# Reading a nanobody interface, side chain by side chain

Our target is a bacterial antibiotic biosynthesis monooxygenase: MTIRVVAHVIAKPDQIEALKALTLSILEPTRQESGCIQYELHQNLQDPTDFTFIEEWESEAALEAHLQTPHLQAAMAQLDGIVAAMPDIRSYQRLG

Our starting binder is a nanobody: QLQLVESGGGLVQAGGSLRLSCTASGFAIMMGWFRQGPGKEREFVASITVSDGTTYYADSVKGRFTISRDNAKNTLYLQMNSLKSEDTAVYYCAASLILAPYRERLYPYWGKGTRVTVSS

Modelled complex:
Amino acid sequence: MTIRVVAHVIAKPDQIEALKALTLSILEPTRQESGCIQYELHQNLQDPTDFTFIEEWESEAALEAHLQTPHLQAAMAQLDGIVAAMPDIRSYQRLG
Amino acid sequence: QLQLVESGGGLVQAGGSLRLSCTASGFAIMMGWFRQGPGKEREFVASITVSDGTTYYADSVKGRFTISRDNAKNTLYLQMNSLKSEDTAVYYCAASLILAPYRERLYPYWGKGTRVTVSS
Repeated sequence: MTIRVVAHVIAKPDQIEALKALTLSILEPTRQESGCIQYELHQNLQDPTDFTFIEEWESEAALEAHLQTPHLQAAMAQLDGIVAAMPDIRSYQRLG
Repeated sequence: QLQLVESGGGLVQAGGSLRLSCTASGFAIMMGWFRQGPGKEREFVASITVSDGTTYYADSVKGRFTISRDNAKNTLYLQMNSLKSEDTAVYYCAASLILAPYRERLYPYWGKGTRVTVSS
């Protein structure tokens, strides 16, 4: 069964372009990972600080491997000073 | 890269107390303690959500152990009271980039562990 992930990453008001560039930079490396089915970045139409990933992974093991990739770890290390709050990243099993 | 260093393990008599510490050198969404007793698989002990401080405990430690975190020092603690011989284990600090209260597999960052021995 596939795993869905929704990740909310909120920029400080003066760091919107910095967060946008950082979050865009991990799209292609992530899409090339084994087990990545979907990895899409969105900006909230009502709140330009809100950058939200909508993701799908083949398995929990694929998600675990993603969490250990150098590109994700490097991106997470750069968030300090850019984000207004800690990212809200949750995994889901589809029920319907 | 996120690095985790545990300390505070040791030998203690049953009924005693120990406080474990774990200093983190980076960003985490979830932090927790896991333990591995002699000849056993590693098991969940306790975890805390970094953003809001919500805590989770294994049934076997509820009421005896308290997880906490000092945000300013980026340090995770485990206060262990009323220790029993079955609490003897290597205790590992772990961290995740996702909300993962119980699921060891979703914790990519681990310390080297600190040994706790509870003598009867």

Residues are numbered sequentially along each chain, without an antibody numbering scheme. Every structure and every effect on binding you will meet here is computed, and none is measured.

Let's get to know the site. On one side, the target offers a helical surface, with acidic E60 and E64, hydrophobic L63, L67, L72 and M76, and polar Q68 and Q73. On the other, a loop carrying M86 and P87 leads into a strand running from D88 to S91. The nanobody's first two binding loops, CDR1 and CDR2, gather around that target loop, while the third, CDR3, spans the helices and the strand.

We compare each design with the parent sequence, meaning the best one so far, from which it is made. All substitutions are in the binder.

## Around target Q68 and the M86 loop

We begin with P to A at position 108, which is expected to reduce affinity. This CDR3 proline rests against target L67 and Q68, and with alanine the model cannot place the binder reliably. Proline supplies both a nonpolar surface and a restrained backbone, and either may be missed here.

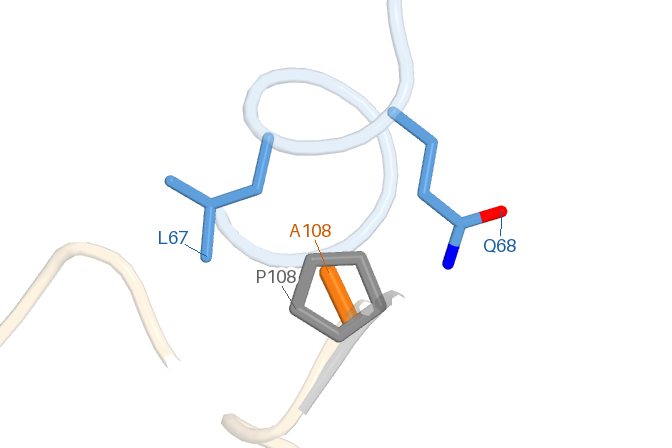
P to A at position 108, with the old side chain in gray, the new one in orange, and target L67 and Q68 in blue. Throughout, dashed lines are the polar contacts of just the one model drawn; the discussion ignores those that don't recur across predictions.

Next comes S to F at position 51, and the calculation disfavors it. The small CDR2 serine lies against target M86. The phenylalanine design has no dependable bound structure, so we cannot say what the ring does in this setting.

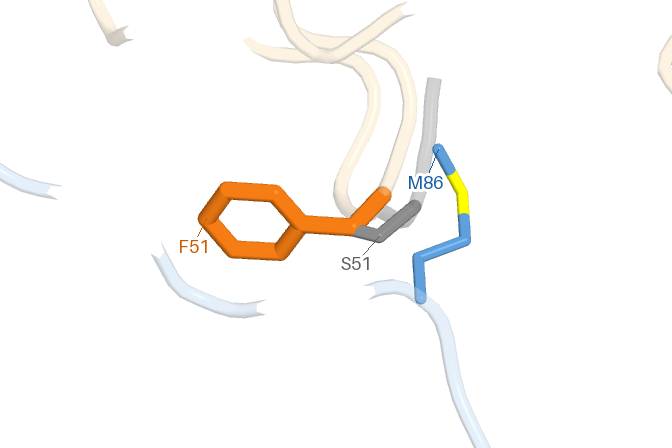
S to F at position 51, beside target M86.

With I to V at position 29, affinity is expected to fall sharply. In CDR1, the isoleucine meets the ring of target P87. Valine is only a methyl group shorter, yet the binder's placement becomes uncertain, which suggests that hydrophobic reach matters here.

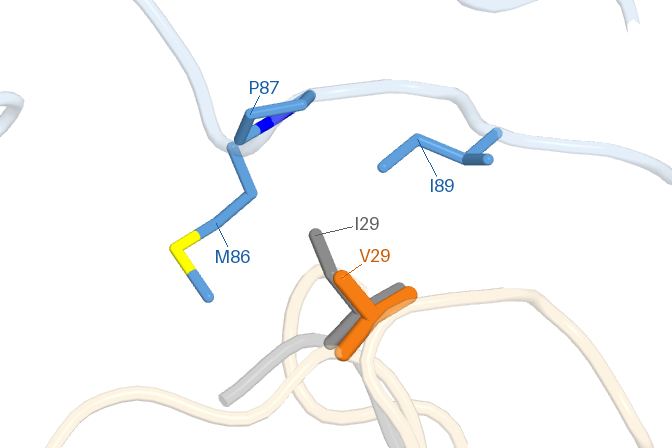
I to V at position 29, with target M86, P87 and I89.

## Along the helix from target E60 to Q68

P to R at position 108 is strongly disfavored by the calculation. A compact ring against target L67 and Q68 gives way to a long, charged side chain, and no convincing complex emerges. Perhaps the spot cannot accommodate that length or charge.

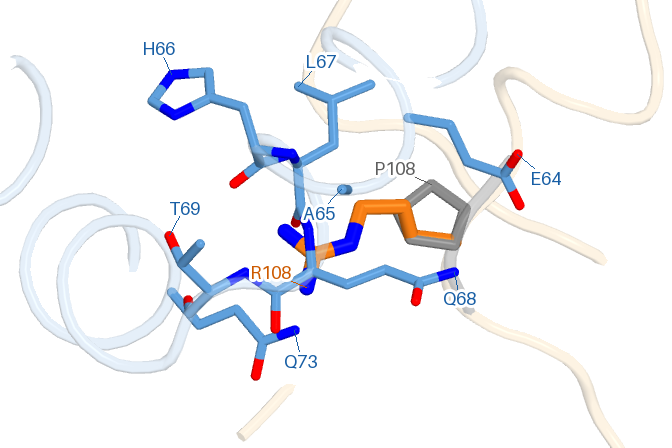
P to R at position 108, laid onto the parent's pose, with target residues E64 through T69 and Q73.

Now take R to Q at position 105, a substitution expected to reduce affinity greatly. The arginine lies along target E64 and forms a salt bridge with it. Glutamine can make hydrogen bonds but has no charge to offer a carboxylate. Losing that pairing is the likely cause, though we have no trustworthy geometry for this design.

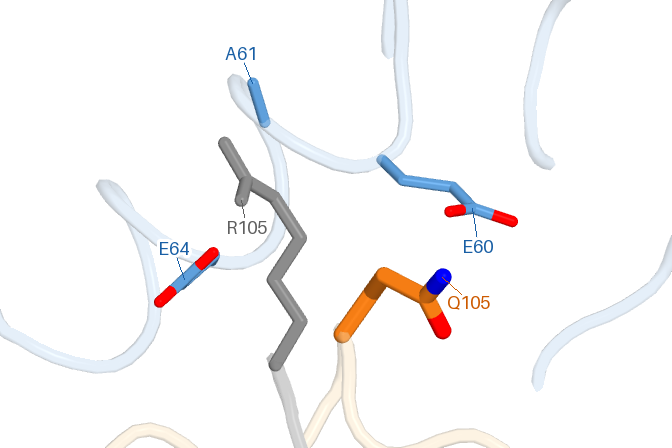
R to Q at position 105, with target E60, A61 and E64.

The next design combines I to V at position 98 with Y to M at position 109, and the calculation strongly disfavors it. Binder I98 nestles among target V5, L67 and I89, while binder Y109 leans on target Q73. With one side chain shortened and the other no longer aromatic, the model finds no settled arrangement. We cannot divide the blame, and the starting nanobody remains the parent sequence.

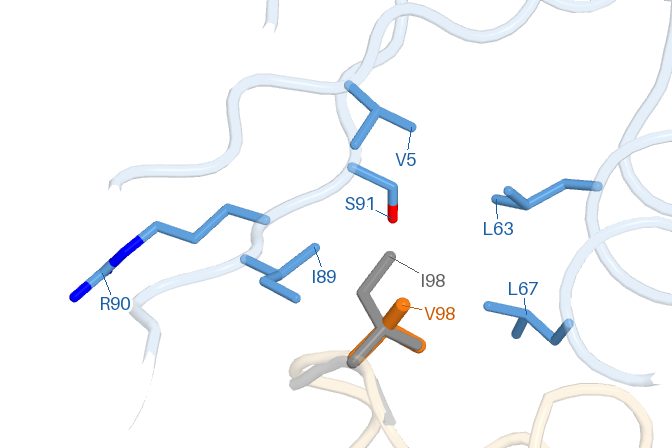
I to V at position 98, laid onto the parent's pose, among target V5, L63, L67 and I89 through S91.

## The patches at target M76 and P87

L to F at position 97 is expected to enhance affinity. The CDR3 leucine touches target L72 and M76, and phenylalanine keeps both while extending to Q73. A broad, flat ring plausibly covers this largely hydrophobic helical face more fully. The F97 design becomes the parent sequence.

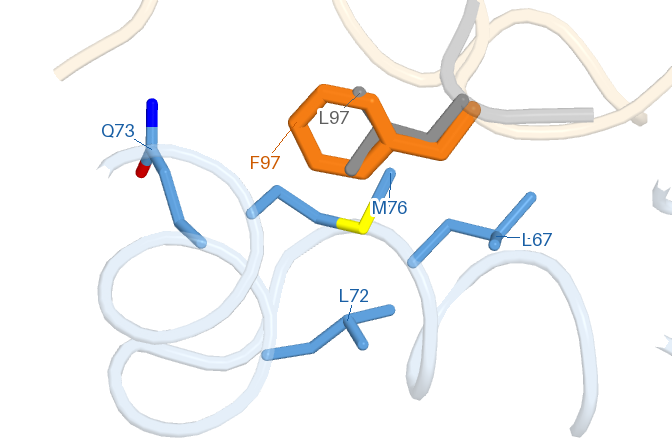
L to F at position 97, with target L67, L72, Q73 and M76.

On that background, I to A at position 29 is disfavored. The isoleucine now contacts target M86, P87 and I89, whereas alanine only grazes P87. Elsewhere, binder L106 gains target L67, but binder S51, I98 and P108 lose target M86, V5 and Q68, respectively. As with valine, a shorter side chain seems to leave this hydrophobic patch underfilled.

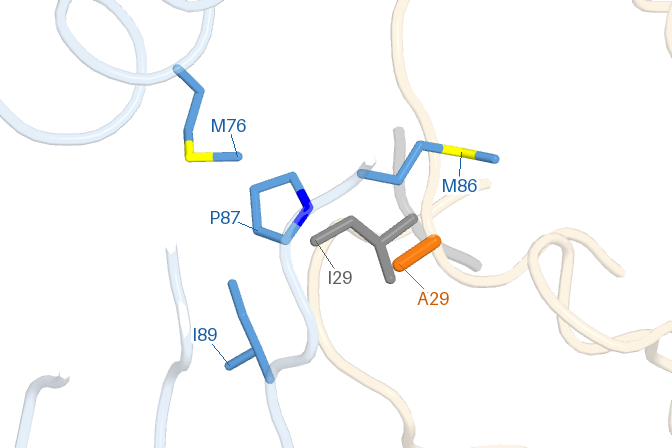
I to A at position 29, with target M76, M86, P87 and I89.

What about F to W at position 97? It is expected to reduce affinity substantially. Phenylalanine fits against target L72, Q73 and M76, but tryptophan yields no reliable binding mode. Taking leucine, phenylalanine and tryptophan together, we might infer that there is room for a single ring and that the larger indole overfills it.

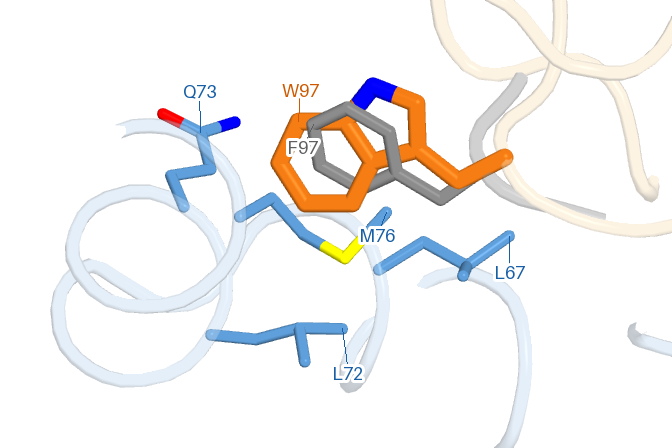
F to W at position 97, with target L67, L72, Q73 and M76.

Pairing I to A at position 29 with I to L at position 98 gives a design the calculation disfavors. Alanine merely brushes target M86 and P87. Leucine keeps isoleucine's contacts with target I89 and R90 but loses V5, perhaps because it branches at a different carbon. Binder F27, S51 and F97 also let go of target M76, M86 and Q73, respectively. The alanine was already unfavorable alone, so the leucine's own effect is unresolved.

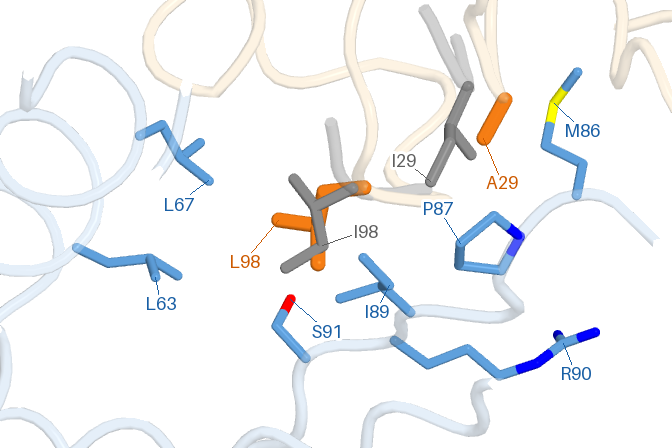
I to L at position 98 and I to A at position 29, with target L63, L67, M86, P87 and I89 through S91.

## The strand at target I89 and the loop before it

L to Q at position 99 is favored by the calculation. Leucine lies against target I89 and R90, and its backbone hydrogen-bonds to the backbone of I89. Glutamine gives up R90 but preserves that bond and the I89 packing, and its side chain adds a hydrogen bond to the I89 backbone. An amide suits the exposed polar groups of a strand, which probably explains the gain. Q99 joins F97 in the parent sequence.

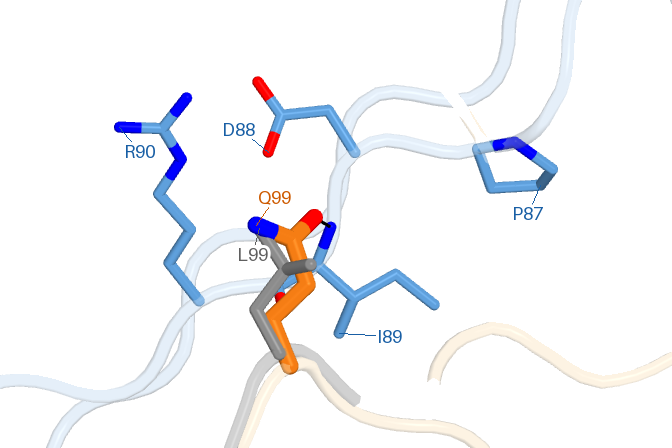
L to Q at position 99, with target P87, D88, I89 and R90.

Now we have S to F at position 51 together with P to A at position 108, and the pair is expected to enhance affinity. Where serine met target M86, phenylalanine lies over P87 and D88, and aromatic rings often sit well against proline. Alanine retains target Q68 but releases L67. Nearby, binder L106 trades target E60 for E64 and L67, and binder R105 gains a salt bridge to target E60.

Remember that each substitution was disfavored alone in the starting nanobody. The difference could come from their pairing, or from the presence of binder F97 and Q99. Both are carried forward into the parent sequence.

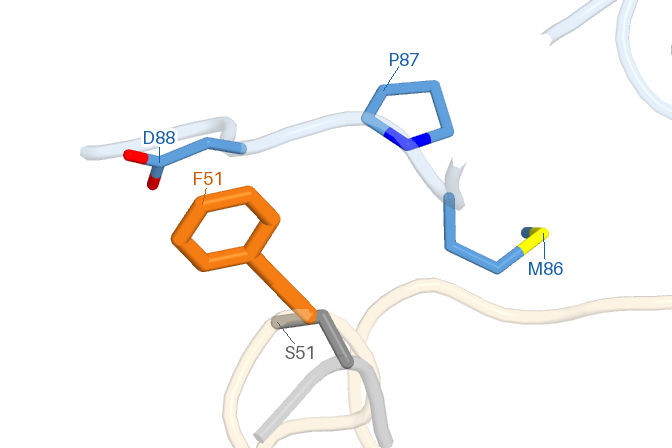
S to F at position 51, with target M86, P87 and D88.

A design with F to L at position 27 and I to L at position 29 is strongly disfavored. Binder F27 touches target D80 and M86, and leucine keeps only M86. Position 29 still meets target M76, P87 and I89. Farther off, binder F51 loses target P87, binder R105 loses its bridge to target E60, and binder Y109 loses a hydrogen bond to the backbone of target L67. The shape of CDR1 may help seat the whole nanobody, although we cannot single out either substitution.

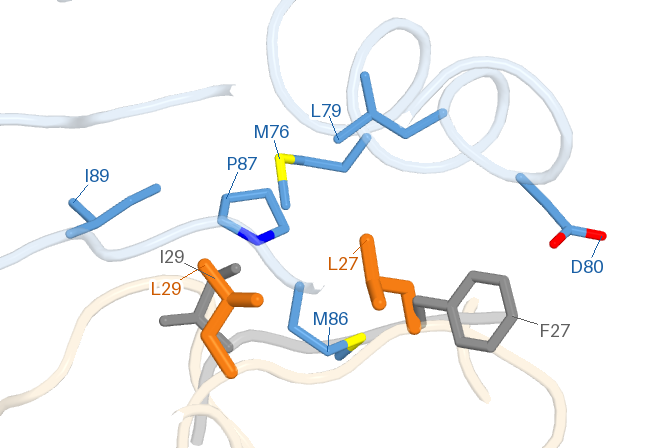
F to L at position 27 and I to L at position 29, with target M76, L79, D80, M86, P87 and I89.

F to S at position 51 is expected to reduce affinity. Serine returns to target M86, and the ring's contacts with P87 and D88 disappear. This design isolates position 51, so we learn that phenylalanine contributes in the current background. It does not tell us whether binder A108 helps too.

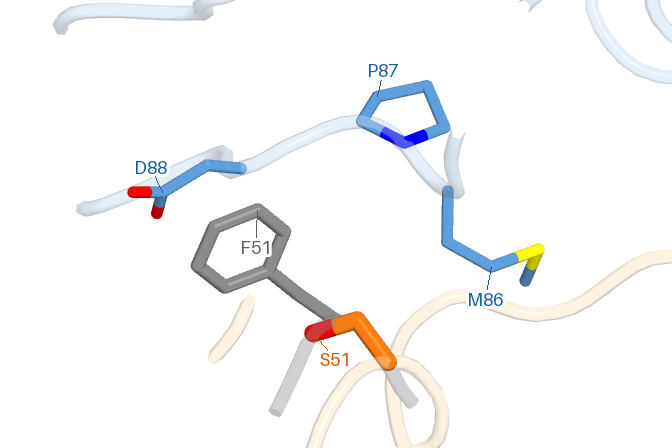
F to S at position 51, with target M86, P87 and D88.

For A to K at position 28, the calculation predicts a large loss of affinity. Both side chains only skim target M86, so the direct contacts don't explain it. The neighbors do shift: binder F27 exchanges target D80 for M76 and P87, while binder I29 loses target M76 and binder F51 loses target P87. An indirect effect on CDR1 is possible.

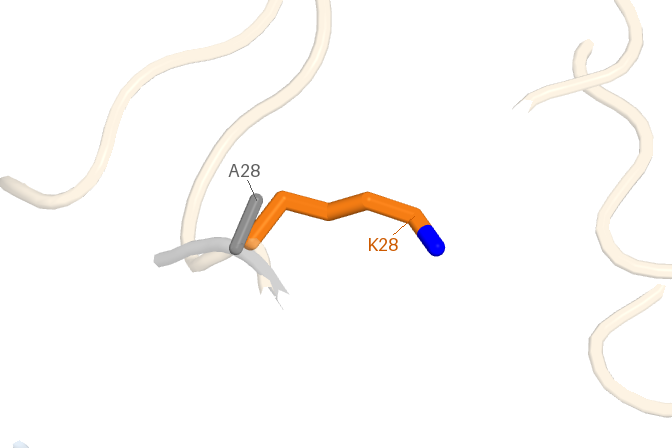
A to K at position 28, with no target residue near enough to be drawn.

Consider F to Y at position 97 with Q to W at position 99, a combination the calculation disfavors. Tyrosine meets target L72, Q73 and M76, just as phenylalanine does. Tryptophan retains the backbone pairing with target I89, but packs against R90 instead and lacks glutamine's side-chain hydrogen bond. Binder I98 gains target R90 and S91, while binder F51 and L106 lose packing. The missing hydrogen bond is a reasonable suspect, but tyrosine's hydroxyl may carry its own cost.

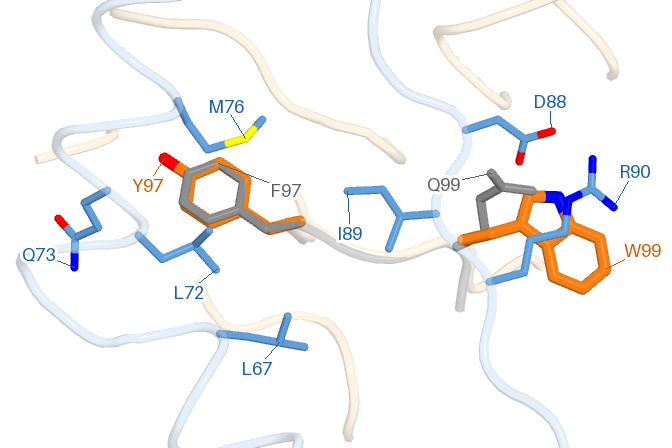
F to Y at position 97 and Q to W at position 99, with target L67, L72, Q73, M76 and D88 through R90.

I to A at position 29 with Q to Y at position 99 is expected to reduce affinity markedly. Alanine abandons isoleucine's packing with target M76, P87 and I89, leaving faint contact with M86 and P87. Tyrosine keeps the backbone bond to target I89, loses the side-chain bond and rests on R90. Binder F51 also comes away from target P87 and D88, and binder F97 from target L72. Both substitutions may contribute, and the parent sequence stands.

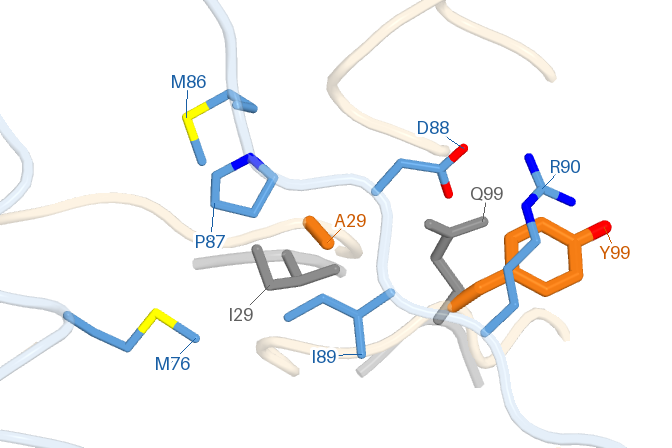
Q to Y at position 99 and I to A at position 29, with target M76 and M86 through R90.

## The whole interface

The best design overall carries S to F at position 51, L to F at position 97, L to Q at position 99 and P to A at position 108. Its interface is modelled with confidence, and its predicted binding is far better than that of the starting nanobody.

Here is its sequence: QLQLVESGGGLVQAGGSLRLSCTASGFAIMMGWFRQGPGKEREFVASITVFDGTTYYADSVKGRFTISRDNAKNTLYLQMNSLKSEDTAVYYCAASFIQAPYRERLYAYWGKGTRVTVSS

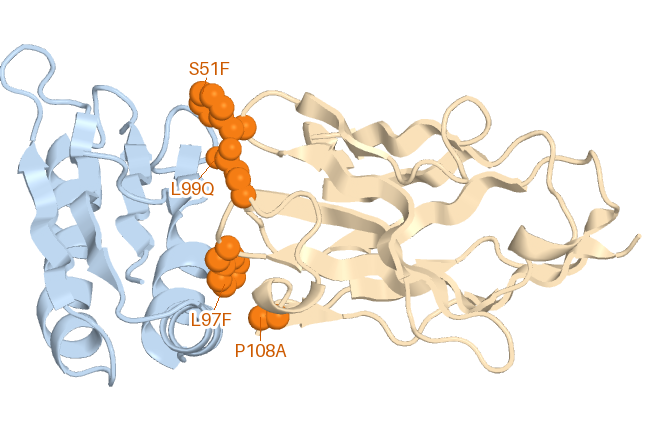
The final complex, with the target in pale blue, the binder in pale orange, and side chains that differ from the start as orange spheres.

So what does this target want from a binder? The predictions favor closely fitted hydrophobic side chains: binder F97 against target L72, Q73 and M76, binder I29 against target M76, P87 and I89, and, in this background, binder F51 over target P87 and D88. They also retain binder F27 near target M86 and binder I98 among target V5, L63, L67 and I89, though these two were changed only in combinations.

Around that packing, they favor matched polar groups. Binder Q99 holds the backbone of target I89 through both its own backbone and its amide, binder R103 and R105 answer the acidic patch at target E60 and E64, and binder Y109 hydrogen-bonds to target L67 and Q73.

In the binder, the predictions argue against shortening position 29, enlarging 97 to tryptophan, neutralizing 105, or putting a long, positive side chain at 28 or 108. Designs with aromatics at 99 are also disfavored, though each carries a second substitution. And positions 51 and 108 show that substitutions disfavored separately in one sequence can be favored together in another.